Let's begin with the starting design, a 67-residue helical minibinder, and its target, a beta-lactamase-inhibitor-like, PepSY-like protein from Ohtaekwangia, or possibly one domain of it.

Here is the target: MKTIFGILVGLCLATGANAQESETITITPVKKGEEPKAVMDAIRNDFPKGMIVDLNFLPLVLYGEQWSVRTEGNVKQSDNVKFYQVNIKEGQESYQAVYDKHGKLHYSKRIIKHAELPQAVVDAITVAHPDYKIINDREKITSDANGKLNIVYHVTIQKKEHGILQGMFVDPTGKILREIRPYKV

And here is the binder: MSEFEKIKKELNKAVDENDYEEGYKIIDKFKKLLLSSDPSEEDLKVIKEIYKLWDDFQDSVEMEEED

The two are predicted to dock like this:
């Protein structure tokens, strides 16, 4: 079993062939003492009680919202367009946020473990899978650069008496967005 | 059909099959495609969907590994 509590999941795949390309493809730590003031100020403002777990360069190719910047301007690849990914712990919650070099928030993600599921979600799962019980859930709240929120519930259900597990993504209205192939524990 | 649409279809299948190892291979291919191409504005919508799908899948795998 992988221990995730002390390690935040990142998209860190090192390509061993090209040292110059590794910084453009992988998430790399911002060196101590090189933290951008504008970004650090923004983090303190947005998460005044949060503890920074890590701060990383986020290469352009790994940030989905950077293509939004491109569609709003003629930015293909620029030394002046740099993104910073921060992971923050605040009480029992964890956050991931992405800032540009000027401290503008482009993306945030909040994960709430064992959230209270909306009744519509519980009902939809019960109708679709009457022989299963809900054994785990997370509420995932994301915000884009415009502050638009999106909420998805990641739910694990278990078929009673058989040890078969299935993952599901369900929106707050109970619409089942995705069902992942059942597997046996 | 664009190469990004093909990537999205492959990733959807890997996610549906709960195949994280295959998902990683597909994402590696996606990153190389991004670096080697000049995506159109239509491609940018598909690219965002690929990132969102992968992020959701990674979070779901993390949840399962925790309990």
């Amino acid at each position: 079993m992988k221990t995730i509590f002390g390690i935040l999941v990142g998209l860190c795949l090192a390509t061993g062939a090209n040292a110059q390309e590794s910084e453009t493809i992988t998430i790399t730590p911002v060196k101590k003492g090189e933290e951008p003031k504008a970004v650090m100020d923004a983090i303190r403002n947005d998460f005044p009680k949060g503890m920074i777990v890590d701060l990383n360069f986020l290469p352009l190719v790994l940030y989905g919202e950077q293509w939004s910047v491109r569609t709003e301007g003629n930015v293909k690849q620029s030394d002046n367009v740099k993104f910073y990914q921060v992971n923050i712990k605040e009480g029992q919650e964890s956050y991931q946020a992405v800032y540009d070099k000027h401290g503008k928030l482009h993306y945030s993600k909040r994960i709430i473990k064992h959230a209270e599921l909306p009744q519509a979600v519980v009902d939809a799962i019960t109708v679709a899978h009457p022989d299963y019980k809900i054994i785990n859930d997370r509420e995932k709240i994301t915000s884009d650069a415009n502050g638009k929120l999106n909420i998805v519930y990641h739910v694990t259900i278990q078929k009673k008496e058989h040890g078969i597990l299935q993952g599901m993504f369900v929106d707050p209205t109970g619409k089942i967005l995705r069902e992942i192939r059942p597997y046996k524990v | 059909m664009s190469e990004f649409e093909k990537i999205k279809k492959e990733l959807n299948k890997a996610v549906d099959e709960n195949d994280y190892e295959e998902g990683y291979k597909i994402i590696d291919k996606f990153k190389k495609l991004l670096l080697s191409s000049d995506p159109s504005e239509e491609d940018l919508k598909v690219i965002k969907e690929i990132y969102k799908l992968w992020d959701d899948f990674q979070d779901s795998v993390e949840m399962e590994e925790e309990d």

Every structure and binding effect you'll hear about is a computational prediction, with no experimental measurement behind it.

The binder's first helix lies against the target's Arg178, and its second reaches Val61 and Leu62. The third runs across the target's strands, where its acidic side chains meet Lys109, Lys113, Arg138 and Lys140. We compare each variant with the parent, meaning the best design so far.

## Positions 17 and 34

Applied to this binder, lysine in place of Glu17 with phenylalanine in place of Leu34 is predicted to be detrimental to binding. In the parent, these residues only graze the target's Arg181 and Val61, respectively. The variant cannot be placed reliably on the target, so we have no contacts to explain the loss.

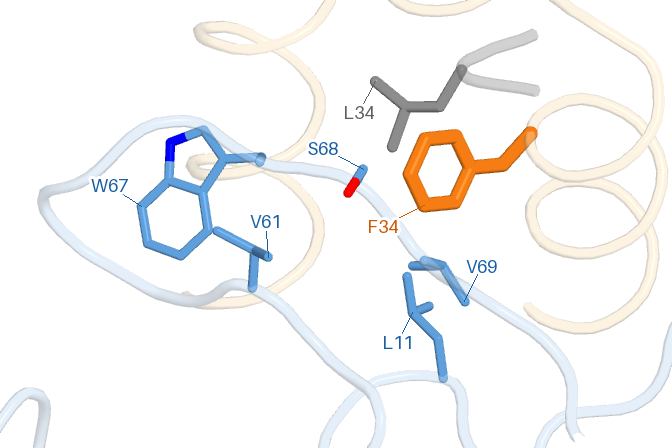
Phenylalanine in place of Leu34, near the target's Val61 and Trp67, with the old side chain gray, the new one orange and target residues blue. These views use one predicted model apiece and draw its polar contacts as dashes; the description keeps to bonds found in a majority of the models.

## Position 44

Predicted binding with phenylalanine in place of Leu44 is weaker. The leucine, on helix 3, rests against the target's Trp67. An aromatic ring may be too bulky there, but the variant's placement is too uncertain to tell.

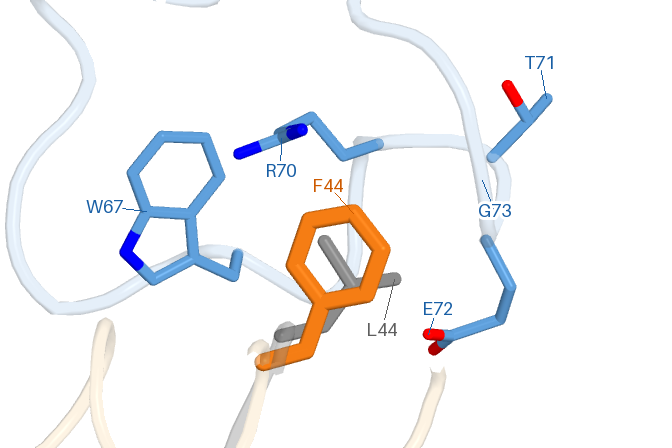
Phenylalanine in place of Leu44, with the target's Trp67 and Arg70.

## Positions 15 and 38

If we put leucine in place of Val15 and isoleucine in place of Asp38, the binder is predicted to bind far better. Leu15 leans on the target's Arg178, as valine did, and its extra length may suit the arginine's aliphatic stem. Ile38, in a loop, brushes the target's Arg70, where aspartate had no lasting contact. The binder resettles, Ser60 losing the target's Phe169 and Asp67 gaining a hydrogen bond to its Thr156. We can't divide the credit, and both mutations enter the new parent.

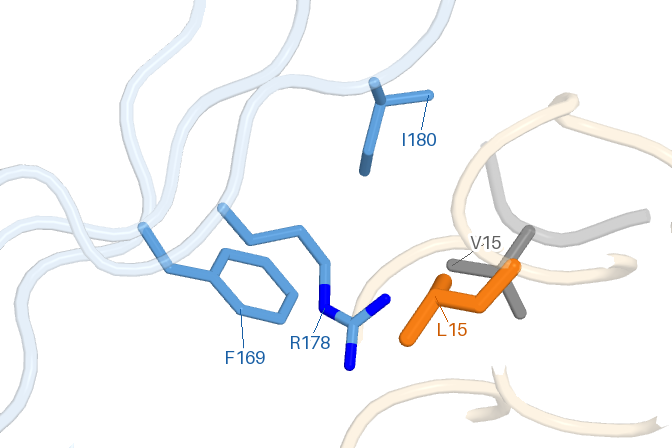
Leucine in place of Val15, with the target's Phe169, Arg178 and Ile180.

## Positions 34 and 53

With glutamate in place of Leu34 and glutamine in place of Leu53, the binder is expected to bind far less tightly. Leu34 now sits against the target's Val61, while Leu53 skims its Arg178. No dependable bound arrangement emerges. Turning two leucines polar could cost hydrophobic contact or unsettle the binder's fold.

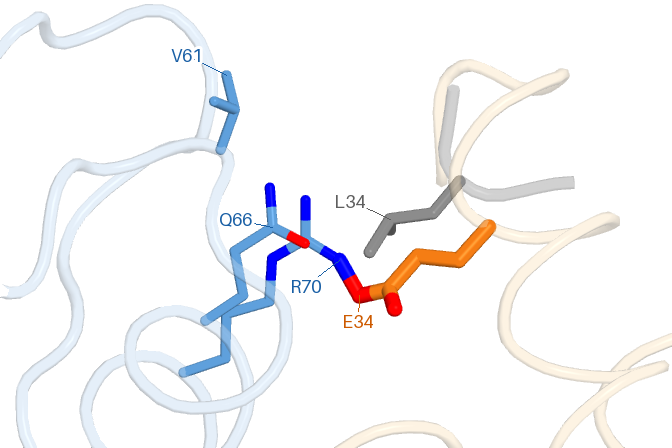
Glutamate in place of Leu34, with the target's Val61, Gln66 and Arg70.

## Position 62

If the binder takes on asparagine in place of Glu62, its predicted engagement with the target is impaired. The glutamate forms a salt bridge with the target's Arg138, which the shorter, neutral asparagine hardly reaches. Asp67 also lets go of the target's Thr156. Charge and reach both seem useful here.

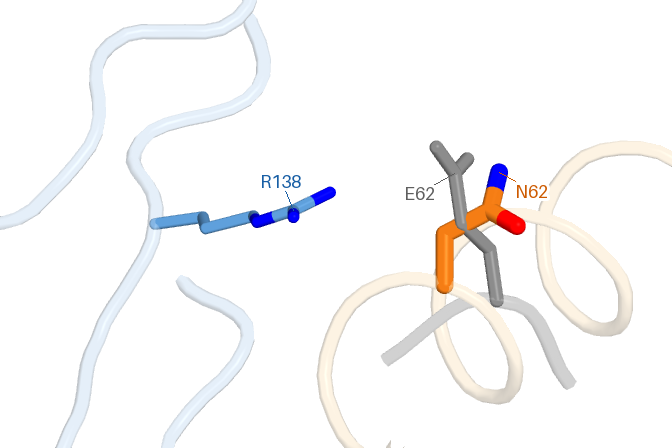
Asparagine in place of Glu62, beside the target's Arg138.

## Positions 16 and 51

Leucine in place of Asp16, together with arginine in place of Tyr51, is predicted to be highly detrimental. Leu16 keeps the backbone hydrogen bond to the target's Arg181 but cannot make the salt bridge to Arg178, which also loses its bond to the binder's Asn12. Arg51 keeps tyrosine's contact with the target's Leu62 and adds hydrogen bonds to that loop's backbone. Those gains apparently don't cover the losses.

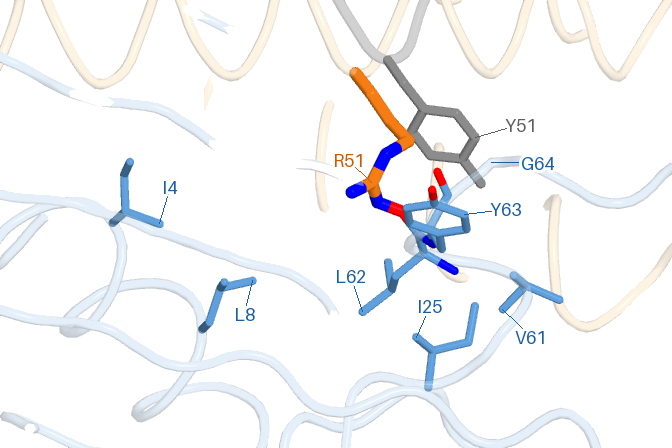
Arginine in place of Tyr51, with the target's Leu62 and Tyr63.

## Positions 53 and 62

Computed binding with proline in place of Leu53 and methionine in place of Glu62 is much weaker. Pro53 stays marginal to the target's Arg178, but proline tends to disrupt a helix. Met62 gives up the salt bridge to the target's Arg138, and the binder's neighboring Met63 and Gln-free acidic tail loosen their hold. Either mutation could be responsible.

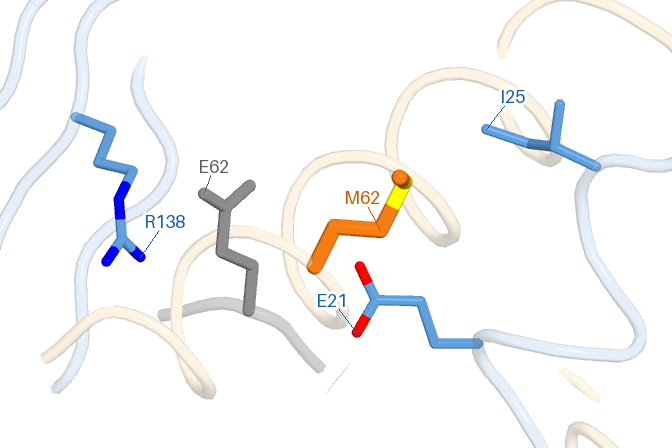
Methionine in place of Glu62, with the target's Arg138.

## Positions 12 and 31

If methionine goes in place of both Asn12 and Lys31, the binder should bind far worse, by prediction. Met12 trades a side-chain hydrogen bond to the target's Arg178 for a backbone one and some packing. Met31 finds the target's Leu62, where the parent's lysine has no regular partner. But the binder moves, and its tail loses contacts with the target's Val155, Thr156 and Tyr183, which may outweigh the local gains.

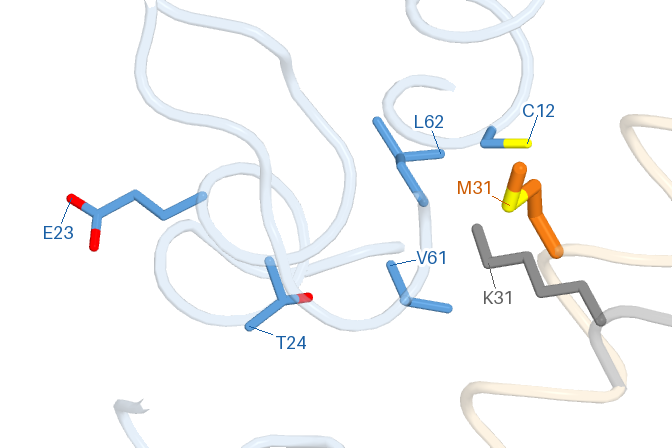
Methionine in place of Lys31, with the target's Val61 and Leu62.

## Positions 34 and 55

With valine in place of Leu34 and serine in place of Asp55, we expect much looser binding. The shorter valine falls away from the target's Val61. Aspartate bridges the target's Lys109 and Lys140, whereas uncharged serine only just meets them. Both losses plausibly contribute.

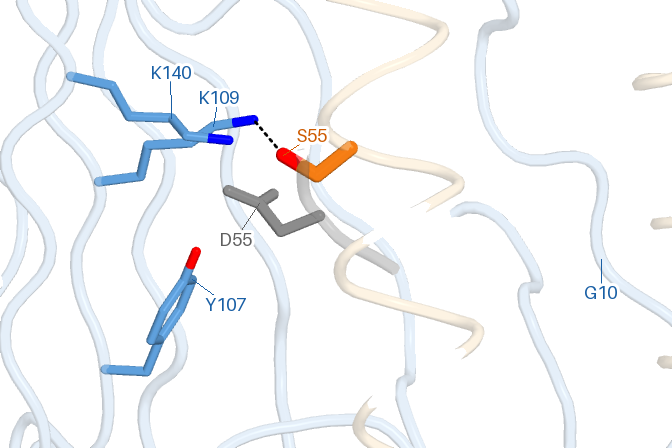
Serine in place of Asp55, with the target's Lys109 and Lys140.

## Positions 36 and 55

If the binder takes on alanine in place of Ser36 and asparagine in place of Asp55, its modelled engagement is severely impaired. Ala36 gives up only a faint contact with the target's Arg70. Asn55 has nearly aspartate's shape but loses both lysine salt bridges, so I suspect the missing charge, though the paired mutations can't prove it.

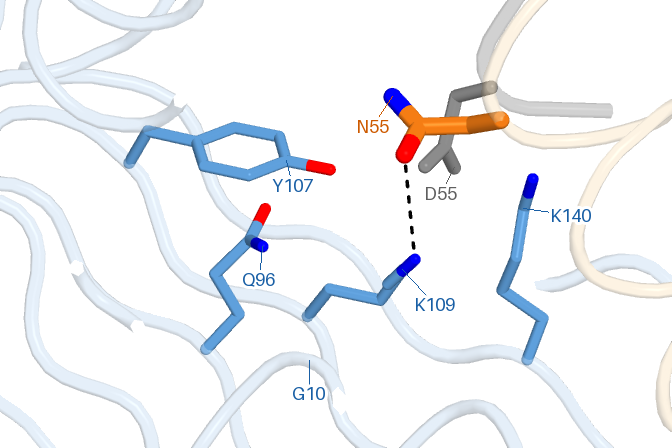
Asparagine in place of Asp55, with the target's Tyr107, Lys109 and Lys140.

## Position 53

Isoleucine in place of Leu53 is predicted to be detrimental to binding. A glancing contact with the target's Arg178 disappears. As the binder shifts, Leu34 leaves the target's Val61 and Asp59 loses its salt bridge to Lys109. Leucine's shape may help position the helices, which would also fit the glutamine and proline variants.

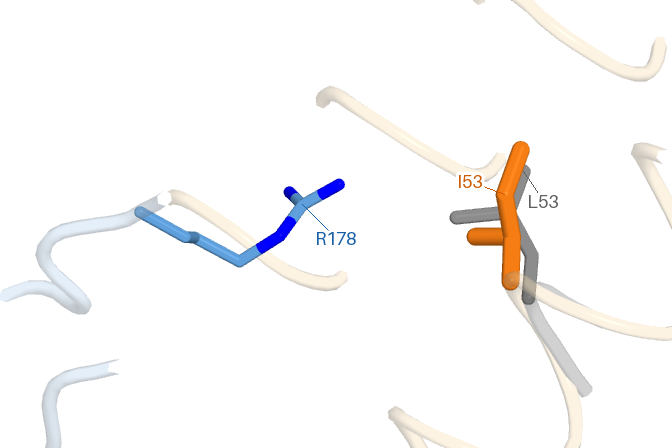
Isoleucine in place of Leu53, near the target's Arg178.

## Positions 15 and 48

Predicted binding with valine in place of Leu15 and isoleucine in place of Lys48 is far weaker. The restored valine still touches the target's Arg178. Ile48 meets the target's Glu65, where the parent's lysine is unengaged, and Asp67 comes off the target's Thr156. This is consistent with leucine helping at 15, but a hydrophobic residue beside a charged glutamate could also be the cause.

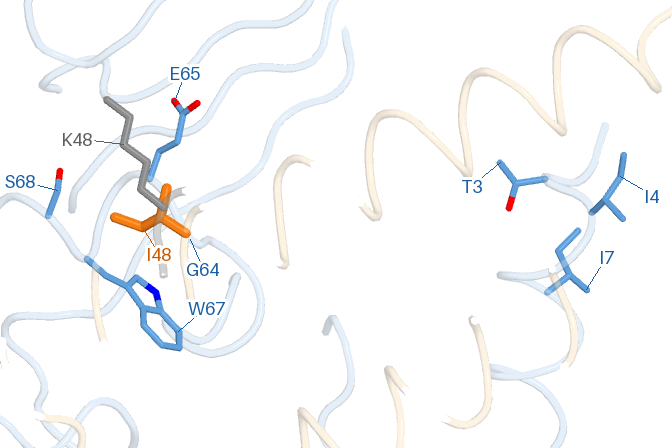
Isoleucine in place of Lys48, with the target's Glu65 and Trp67.

## Position 55

If we put glutamate in place of Asp55, the binder is predicted to bind worse. Yet the salt bridges to the target's Lys109 and Lys140 both survive, and a hydrogen bond to its Tyr107 appears. The contacts don't explain this result. Perhaps the site needs a short side chain as well as a negative charge.

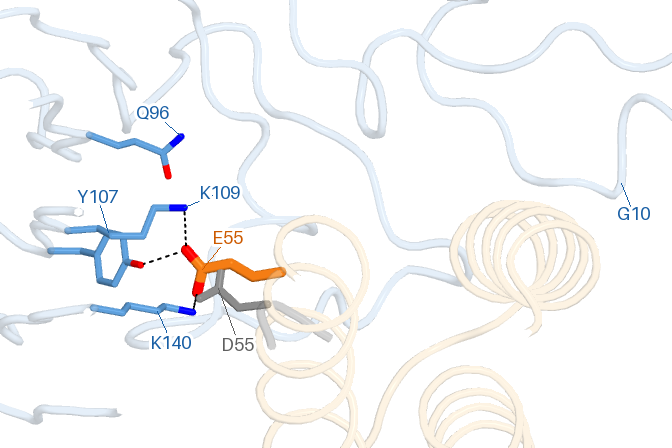
Glutamate in place of Asp55, with the target's Tyr107, Lys109 and Lys140.

## Positions 66 and 67

With aspartate in place of Glu66 and serine in place of Asp67, the binder is expected to bind about as tightly. Asp66 retains the salt bridges to the target's Lys113 and Arg138. Ser67 drops the hydrogen bonds to the target's Asn136 and Thr156, so perhaps those matter less than the earlier losses suggested. We keep the parent.

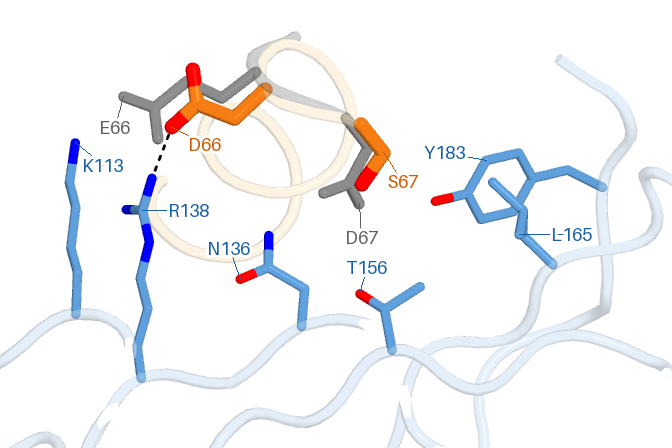
Aspartate in place of Glu66 and serine in place of Asp67, with the target's Lys113, Asn136, Arg138 and Thr156.

## Position 64

If the binder takes on glutamine in place of Glu64, its predicted engagement is enhanced. Both side chains lie against the target's Tyr183, and glutamate has no salt bridge to lose, so a neutral amide may be easier to accommodate. The binder also adjusts, and Asn18 gains a hydrogen bond to the backbone of the target's Arg181. This variant becomes the parent.

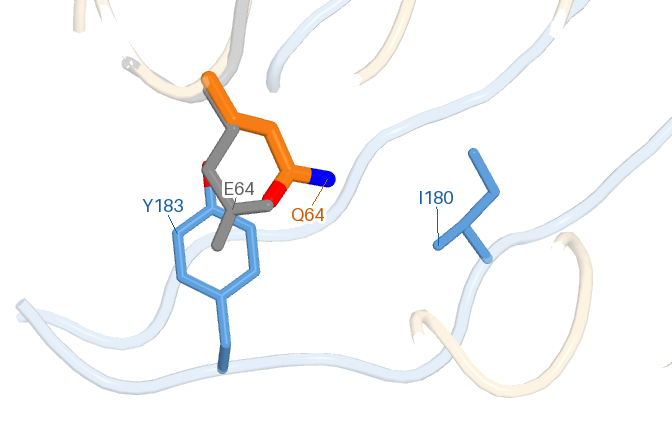
Glutamine in place of Glu64, with the target's Ile180 and Tyr183.

## Position 60

Applied to this parent, threonine in place of Ser60 is predicted to be roughly neutral. Serine sits at the fringe of the target's Phe169 and Ile180, and threonine adds only a light touch on His154. The extra methyl group seems to find little to do, and the parent stands.

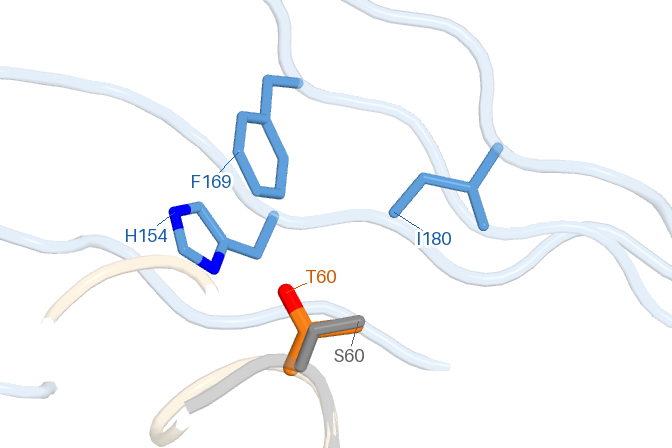
Threonine in place of Ser60, with the target's His154, Phe169 and Ile180.

## Positions 15 and 64

Computed binding with glutamate in place of Leu15 and methionine in place of Gln64 is much weaker. Glu15 adds a salt bridge to the target's Arg178, and Met64 stays against its Tyr183. However, the binder shifts, and helix 3 loses contacts with the target's Tyr107, Lys109 and Val155. The new charge pair may come at the expense of the wider fit.

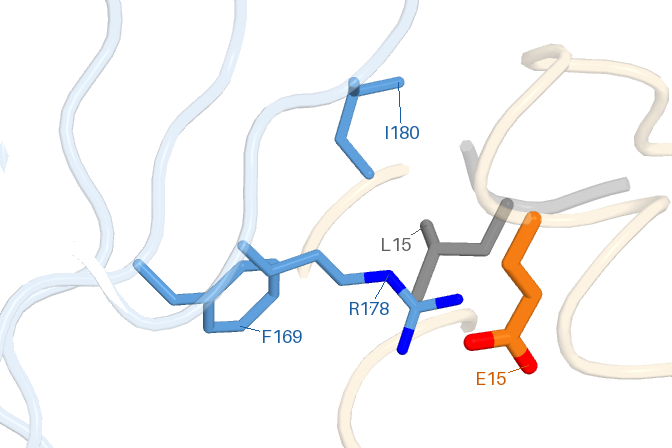
Glutamate in place of Leu15, with the target's Phe169, Arg178 and Ile180.

## The resulting design

The best design carries Leu15, Ile38 and Gln64. It is predicted to bind far better than the start, with a confidently modelled interface.

Its sequence is: MSEFEKIKKELNKALDENDYEEGYKIIDKFKKLLLSSIPSEEDLKVIKEIYKLWDDFQDSVEMQEED

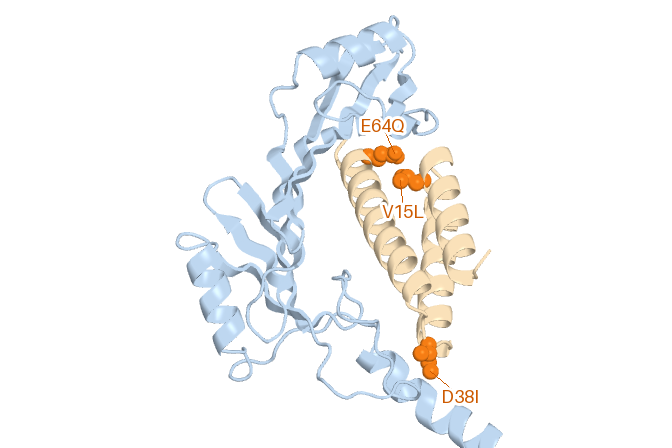
The final complex, with the target pale blue, the binder pale orange and the side chains that differ from the start as orange spheres.

So what does this target want? The predictions favor acids along helix 3, facing its basic strands: aspartate specifically at binder position 55, joined by Asp56 and Asp59 around the target's lysines, glutamate at 62 for Arg138, and an acid of either length at 66. Met63, never varied, lies across those same strands, and neutral glutamine suits position 64, beside the target's Tyr183.

Around the target's Arg178, the favored designs combine polar Asn12 and acidic Asp16 with hydrophobic Leu15, whose benefit was never separated from that of Ile38. They also keep Tyr51 against the target's Leu62, and leucines at 34, 44 and 53, while positions 60 and 67 look tolerant. The predictions argue against neutralizing the acids at 55 and 62, reshaping those leucines, or adding a local contact that pulls the rest of the binder out of place.